User: What surface does this minibinder cover on its target, a polymerase nucleotidyl transferase domain-containing protein from the Bacteroidota/Chlorobiota group?

Target: MRKNNKNNVKFVTKDEAIKNEIKQLISKIEPGSEVYLFGSRARGTNKRNSDWDLLILLDGKVDWPRKERLNNELYEIELNKGIIFNTIIRNKDFWQKDKLIRQTPFHINVQQERVAL

Starting binder: MTFLERFADAFEAYVAELKAYREGRSSPSRVSRLRYQAIDAFLDLLENAHKYDFSRDQLEEAIRIFDSMMNPDAEIVLAAKEQARDVLERLEQ

This is the structural model for those sequences.
Amino acid sequence: MRKNNKNNVKFVTKDEAIKNEIKQLISKIEPGSEVYLFGSRARGTNKRNSDWDLLILLDGKVDWPRKERLNNELYEIELNKGIIFNTIIRNKDFWQKDKLIRQTPFHINVQQERVAL
Amino acid sequence: MTFLERFADAFEAYVAELKAYREGRSSPSRVSRLRYQAIDAFLDLLENAHKYDFSRDQLEEAIRIFDSMMNPDAEIVLAAKEQARDVLERLEQ
């Protein structure tokens, strides 16, 4: 029996809706930012209640007030969705070019597994 | 407080919380938050390393300590706790 193609609407999963909400929020607050998922959710090895590990790369100086503003806005999503974010918020050039951090296993792993949002 | 002191304090707090978790007095969420606070402090230290007269050995030791807390084996991280006082003393030099 033929399936009704005009009614075959792809539903957005809960995870895809969360990713879209993160992307929209951060791009509004920090135009030109790069946002990546890493960790178990990026690898596809997560459990249902696994944290959301986010790498957020910004132009210019990334000081504590700037990080705090982003984390406070992300906290609203955490409360509404019952999830937990862990964020690394850094200057783009530092993250991509610093010779010391690039040698760490942490940076190597994040670069290998990250998924752009 | 110096970036070195902030990292040493954050690392010690993470290790203490990991120990508390294994003893049933903490949660995975609490441990994760302190781990990320230590990661952030370490990244601040690296980004500002040019402001210090670090020897190569001091910087390599800080990197080794940072690597230990990224290890998924909690026994390895808890063993690094024995270095917590040494970490603070060396990083403050």
């Amino acid at each position: 029996m033929r399936k009704n193609n005009k009614n075959n609407v792809k539903f957005v999963t809960k995870d895809e809706a969360i990713k879209n909400e993160i992307k929209q929020l951060i791009s509004k607050i920090e135009p030109g930012s790069e946002v990546y998922l890493f960790g178990s959710r990026a690898r596809g090895t997560n459990k249902r209640n696994s944290d959301w590990d986010l790498l957020i790369l910004l132009d210019g100086k990334v000081d504590w007030p700037r990080k705090e503003r982003l984390n406070n806005e992300l906290y609203e999503i955490e409360l509404n969705k019952g999830i937990i974010f862990n964020t690394i918020i850094r200057n783009k050039d530092f993250w991509q070019k610093d010779k010391l951090i690039r040698q760490t296993p942490f940076h190597i792993n994040v670069q290998q597994e990250r998924v752009a949002l | 407080m110096t970036f070195l002191e902030r990292f040493a304090d954050a690392f010690e707090a993470y290790v203490a919380e990991l120990k508390a978790y294994r003893e049933g007095r903490s949660s995975p969420s609490r441990v994760s938050r302190l781990r990320y606070q230590a990661i952030d402090a370490f990244l601040d230290l690296l980004e500002n390393a040019h402001k210090y007269d670090f020897s190569r050995d001091q910087l390599e030791e800080a990197i080794r300590i940072f690597d230990s807390m990224m290890n998924p084996d909690a026994e390895i991280v808890l063993a690094a706790k024995e270095q917590a006082r040494d970490v603070l003393e060396r990083l403050e030099q």

Model: Its second helix crosses target strand residues D53, N86 and I88, basic K67 and R90, and hydrophobic F94, L100 and I101. Its third reaches target T104, P105 and F106. All structures and binding outcomes here are computed, not measured.

User: True or false: changing the binder's R to M at position 33, F to M at 42 and D to Q at 67 strengthens binding.

Model: False; predicted binding is essentially unchanged, so the start remains the working design. Positions 33 and 42 make little contact either way, and 67 still meets target P105.

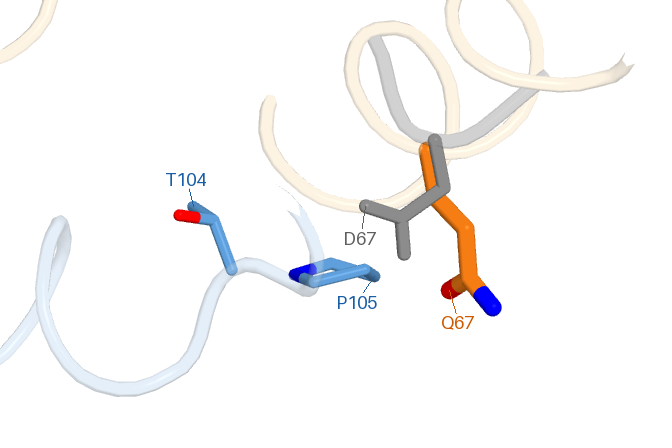
D to Q at 67 (old side chain gray, new orange) beside target T104 and P105 (blue). Each close-up shows one of several predicted models, with close polar atoms joined by dashes; the text counts only contacts that most of the models share.

User: Would S to N at 32, R to K at 33, Y to F at 36 and A to L at 49 alter binding?

Model: Yes, predicted binding is far stronger, and this becomes the working design. Position 36 loses its hydrogen bond to target D53 but gains packing against target F38. Binder N32 loses serine's hydrogen bonds, while K33 bonds to target N86 and the F85 backbone. Binder L49 grazes target L100. No substitution can take sole credit.

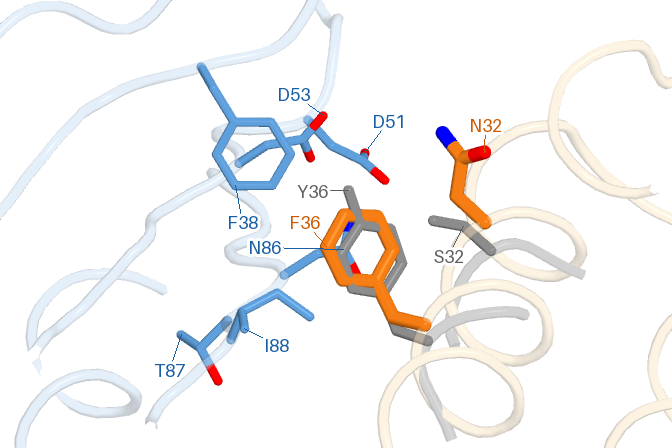
Y to F at 36 and S to N at 32, with target F38, D51, D53 and N86.

User: Is binding worse or better with F to N at 36, L to Q at 46 and M to F at 70?

Model: Worse, in the prediction. Binder N36 and Q46 hydrogen-bond to target D53 and D98 respectively, but that apparently cannot replace the lost ring packing and binder K33's bonds.

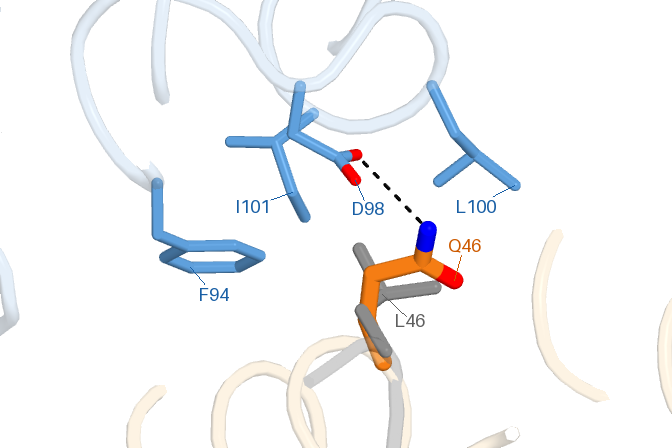
L to Q at 46, with target F94, D98 and L100.

User: Should D to N at 40, L to N at 43 and E to R at 47 be considered a gain-of-binding variant?

Model: No, a large loss is predicted. No reliable pose emerges, but all three original residues contact target R90, which an arginine could repel.

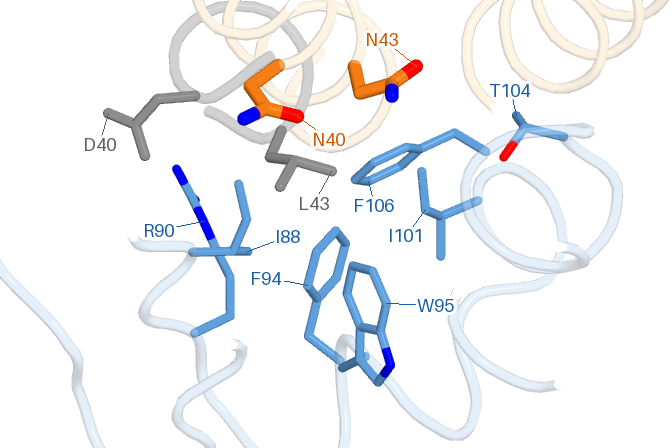
L to N at 43 and D to N at 40, overlaid on the earlier pose near target I88 and R90.

User: State how F to L at 36, F to L at 42, L to D at 43 and L to Y at 46 alter the interaction.

Model: The modelled interaction is greatly diminished. The binder sits differently: position 36 leaves the target's strands, and 43 trades hydrophobic packing for salt bridges with target K67 and R90.

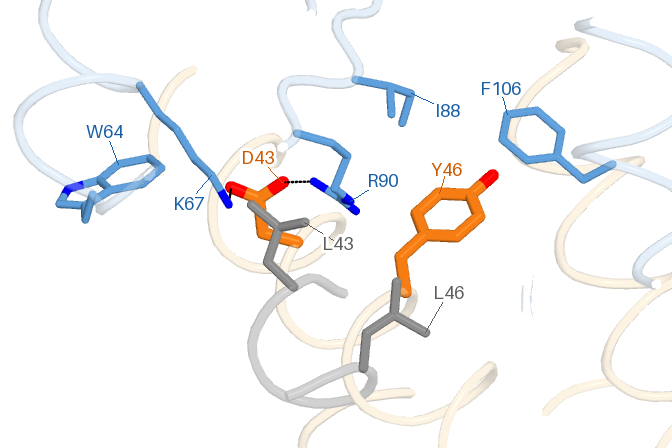
L to D at 43 and L to Y at 46 near target K67, R90 and F106, with the old binder overlaid on the new pose.

User: True or false: F to M at 36, I to L at 39 and L to A at 46 strengthen binding.

Model: False; predicted binding gets far weaker. Position 36 keeps its partners, but 39 loses target I88, and alanine seems too short to fill leucine's place against target F94, L100 and I101.

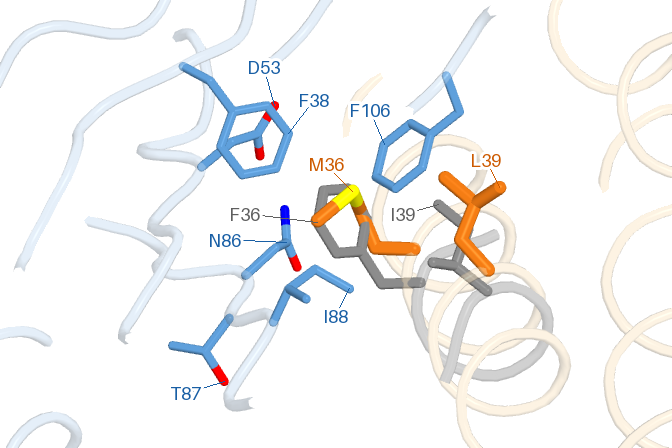
F to M at 36 and I to L at 39, with target F38, I88 and F106.

User: Would L to K at 43, L to M at 46 and D to E at 67 change binding?

Model: Yes, it is predicted to be far weaker, with no dependable pose. Lysine plausibly brings an unwelcome charge to where leucine lies against target R90 and its hydrophobic neighbors.

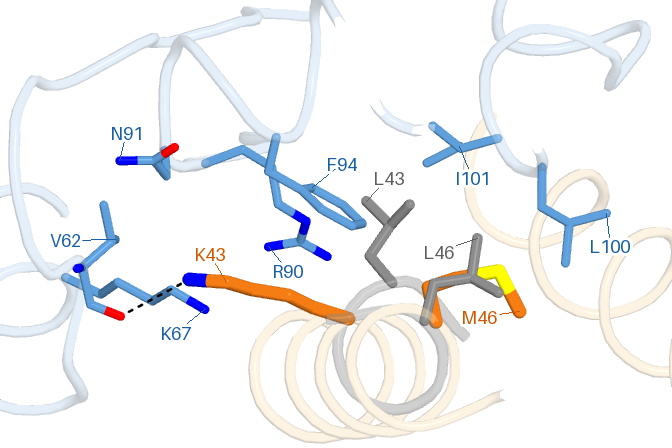
L to K at 43 and L to M at 46, with target R90, F94 and I101.

User: Is binding worse or better with L to M at 46, E to M at 47 and L to M at 59?

Model: Worse, as modelled. Position 46 loses target F94, and 47 keeps packing but gives up its salt bridge to target R90. Either could matter.

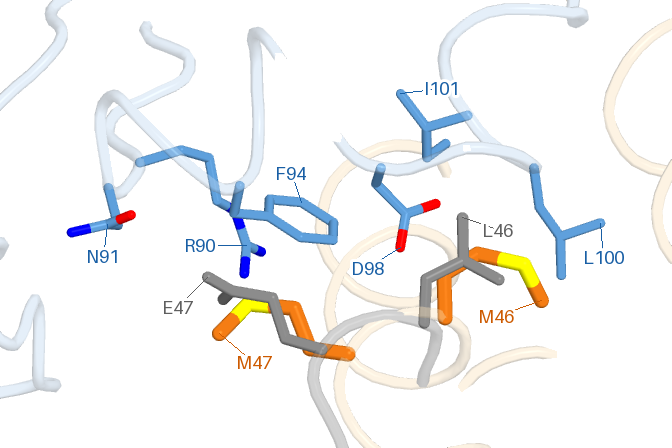
L to M at 46 and E to M at 47, with target R90 and F94.

User: Should F to Y at 36, L to M at 43, E to Y at 47 and F to L at 66 count as a gain?

Model: No, predicted binding drops sharply. The placement is uncertain, though tyrosine at 47 cannot reproduce glutamate's charge pairing with target R90.

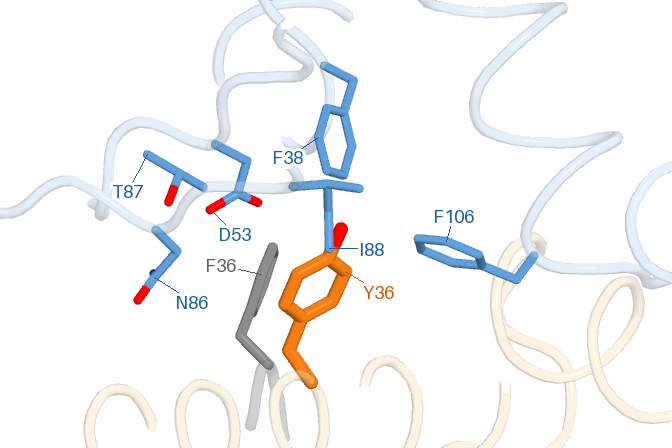
F to Y at 36, overlaid on the earlier pose near target F38 and D53.

User: How do I to V at 39, L to K at 43, L to A at 46 and L to D at 49 alter the interaction?

Model: It is greatly diminished in the prediction, with no trustworthy pose. Smaller or charged side chains probably cover target I88, F94 and I101 poorly.

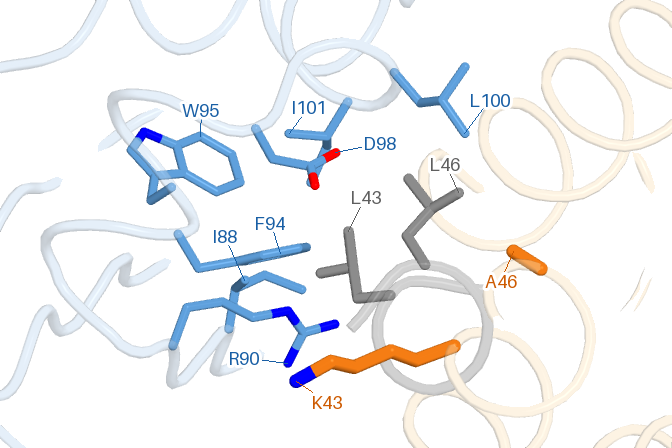
L to K at 43 and L to A at 46, with target I88, F94 and I101.

User: True or false: N to Q at 32, D to L at 40, L to D at 46 and I to A at 63 strengthen binding.

Model: False; expected binding is much weaker. The binder shifts, position 40 loses its salt bridges to target K67 and R90, and aspartate at 46 approaches target D98, suggesting repulsion.

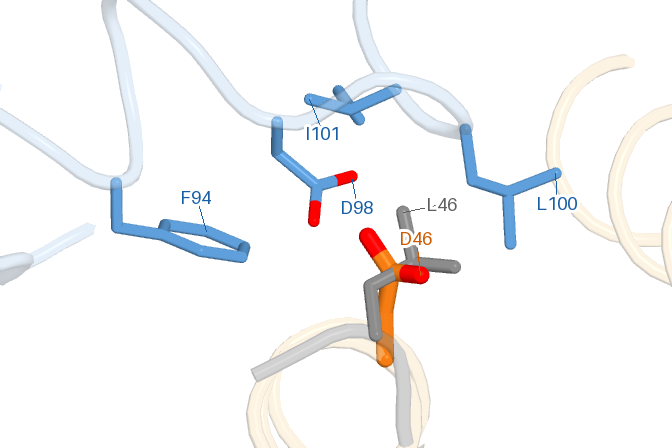
L to D at 46, with target F94, D98 and L100.

User: Would F to K at 36, D to E at 44 and E to L at 47 make a difference?

Model: Yes, far weaker binding is predicted. New contacts are uncertain, but the ring against target F38 and an acid facing target R90 are gone.

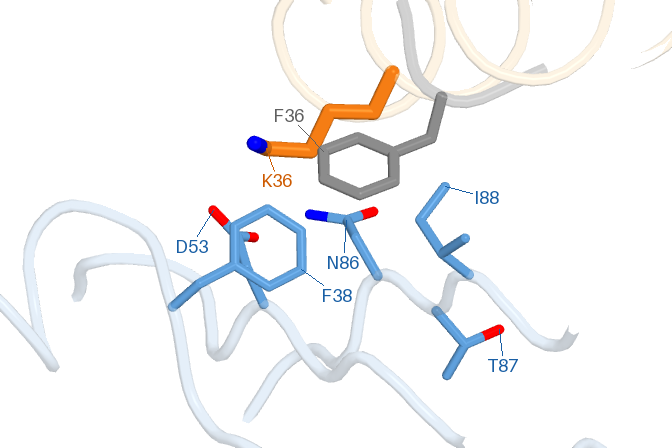
F to K at 36, overlaid on the earlier pose near target F38 and I88.

User: Is binding worse or better with F to N at 36, I to T at 39, D to M at 40 and E to N at 47?

Model: Far worse, by prediction, and the pose is unresolved. Removing both packing against target I88 and acids beside target R90 may be responsible.

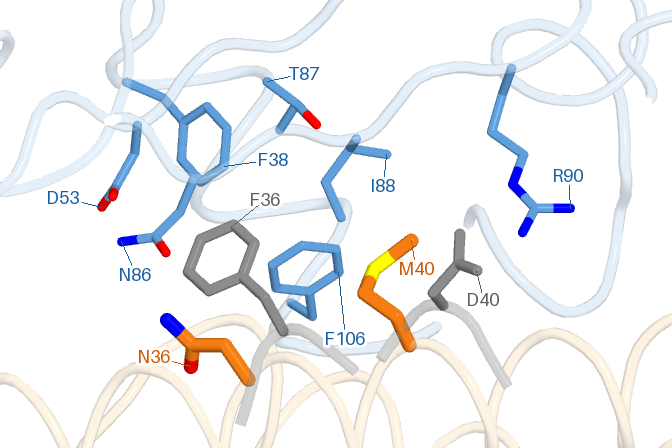
F to N at 36 and D to M at 40, overlaid on the earlier pose near target I88 and R90.

User: Should A to D at 8, D to N at 40 and D to N at 67 count as a gain?

Model: Yes, this variant gains predicted binding and becomes the working design. Position 40 exchanges its salt bridges for hydrogen bonds to target R90 and the T87 backbone; an amide can donate as well as accept. Binder L43 gains target W95, 67 keeps target P105, and 8 makes no steady contact. Their separate contributions are unknown.

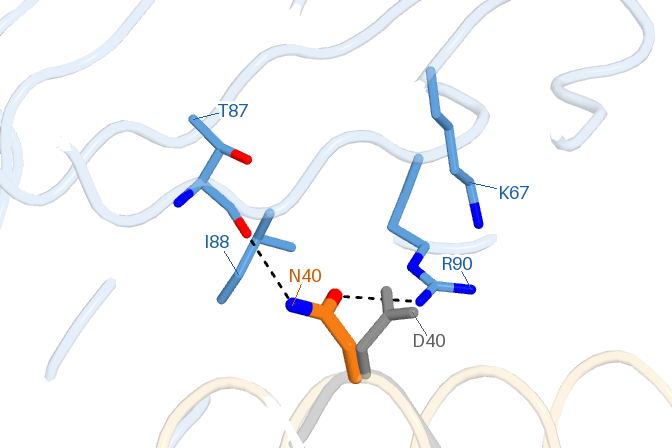
D to N at 40, with target K67, T87 and R90.

User: State how K to F at 33, F to M at 36, I to L at 39 and M to L at 70 alter the interaction.

Model: The computed interaction is greatly diminished. Position 36 loses target D53, 70 loses target F106, and binder F66 packs less, suggesting a loosened third helix.

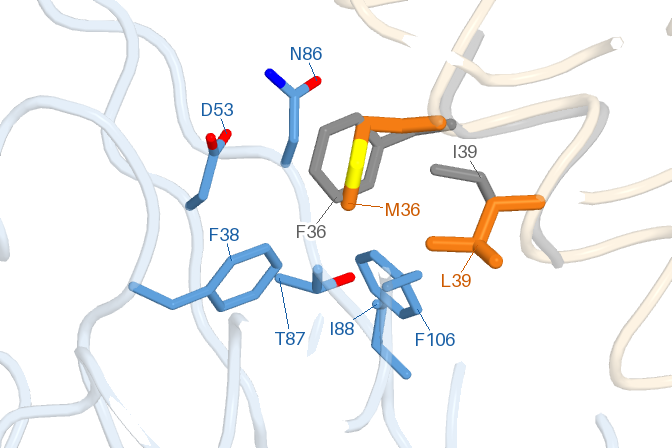
F to M at 36 and I to L at 39, with target D53, I88 and F106.

User: True or false: N to Q at 32, D to E at 44, L to R at 46 and F to L at 66 strengthen binding.

Model: False; predicted binding falls steeply. Position 44 keeps its salt bridges and 46 adds one to target D98. These seem outweighed as 66 loses target I101, T104 and F106, and 32 its hydrogen bond to target D51.

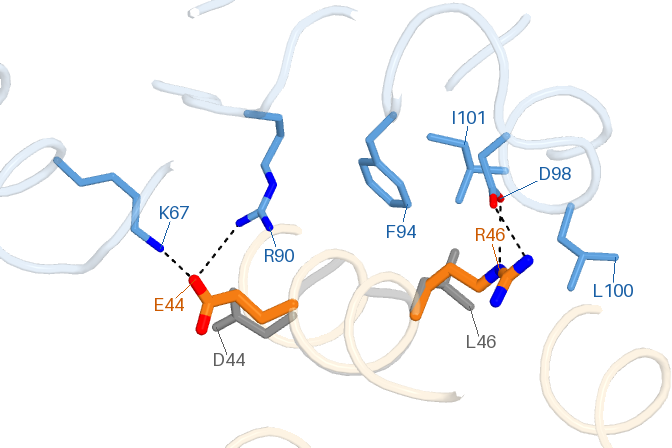
L to R at 46 and D to E at 44, with target K67, R90 and D98.

User: Would F to E at 36, L to K at 43, E to L at 47 and L to F at 59 change binding?

Model: Yes, it is expected to be much weaker. No convincing pose forms; in the old one, glutamate would face target D53 and lysine target R90, both like charges.

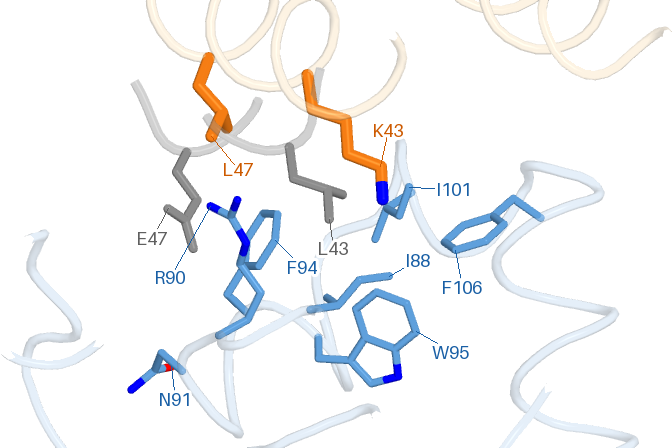
L to K at 43 and E to L at 47, overlaid on the earlier pose near target R90 and F94.

User: Is binding worse or better with V to M at 15, L to F at 43, L to M at 46 and L to I at 59?

Model: Neither; predicted binding is about the same, so the working design stays. Positions 43 and 46 keep their partners, and 43 adds target F106, suggesting room for other hydrophobic shapes.

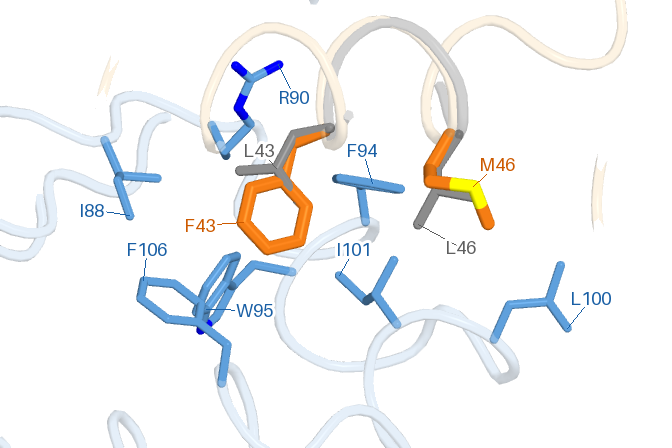
L to F at 43 and L to M at 46, with target F94, W95 and F106.

User: Should F to M at 36, L to M at 43, D to Y at 44 and L to F at 46 count as a gain?

Model: No, a large loss is predicted. Much hydrophobic contact survives, but 44 loses its salt bridges to target K67 and R90, a plausible contributor.

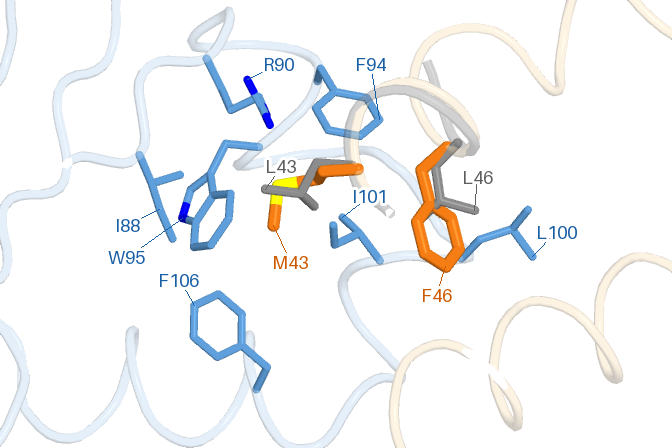
L to M at 43 and L to F at 46, with target R90, F94 and I101.

User: Which design is best overall?

Model: The one combining S to N at 32, R to K at 33, Y to F at 36 and A to L at 49 with A to D at 8 and D to N at 40 and 67. It is predicted to bind far better than the start, with a confidently modelled interface.

Its sequence: MTFLERFDDAFEAYVAELKAYREGRSSPSRVNKLRFQAINAFLDLLENLHKYDFSRDQLEEAIRIFNSMMNPDAEIVLAAKEQARDVLERLEQ

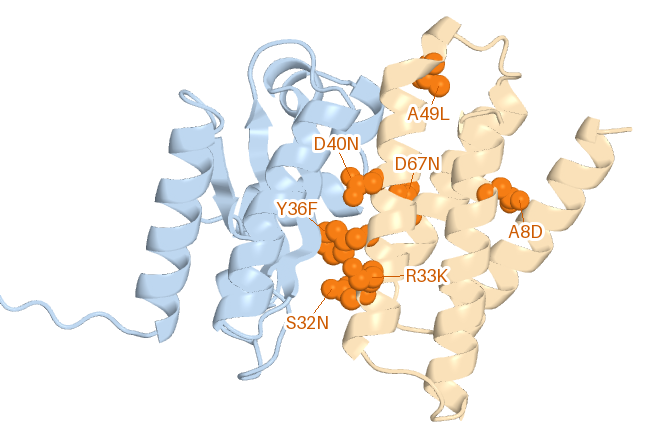
The final complex, with the target pale blue, the binder pale orange and changed side chains as orange spheres.

User: What does this target want from a binder?

Model: The substitutions come in groups, so individual preferences are inferred. The predictions favor phenylalanine at 36 against target F38 and I88, and substantial hydrophobic side chains at 43 and 46 over target F94 and I101. Around target R90, they favor acids at 44 and 47, while a hydrogen-bonding amide suits 40. Binder F66 and M70 cover target F106.

They disfavor polar or charged residues at 36, 43 and 46, shrinking 46 or 66, and removing the acids at 44 or 47. A new hydrogen bond or salt bridge does not appear to repay the loss of that core packing.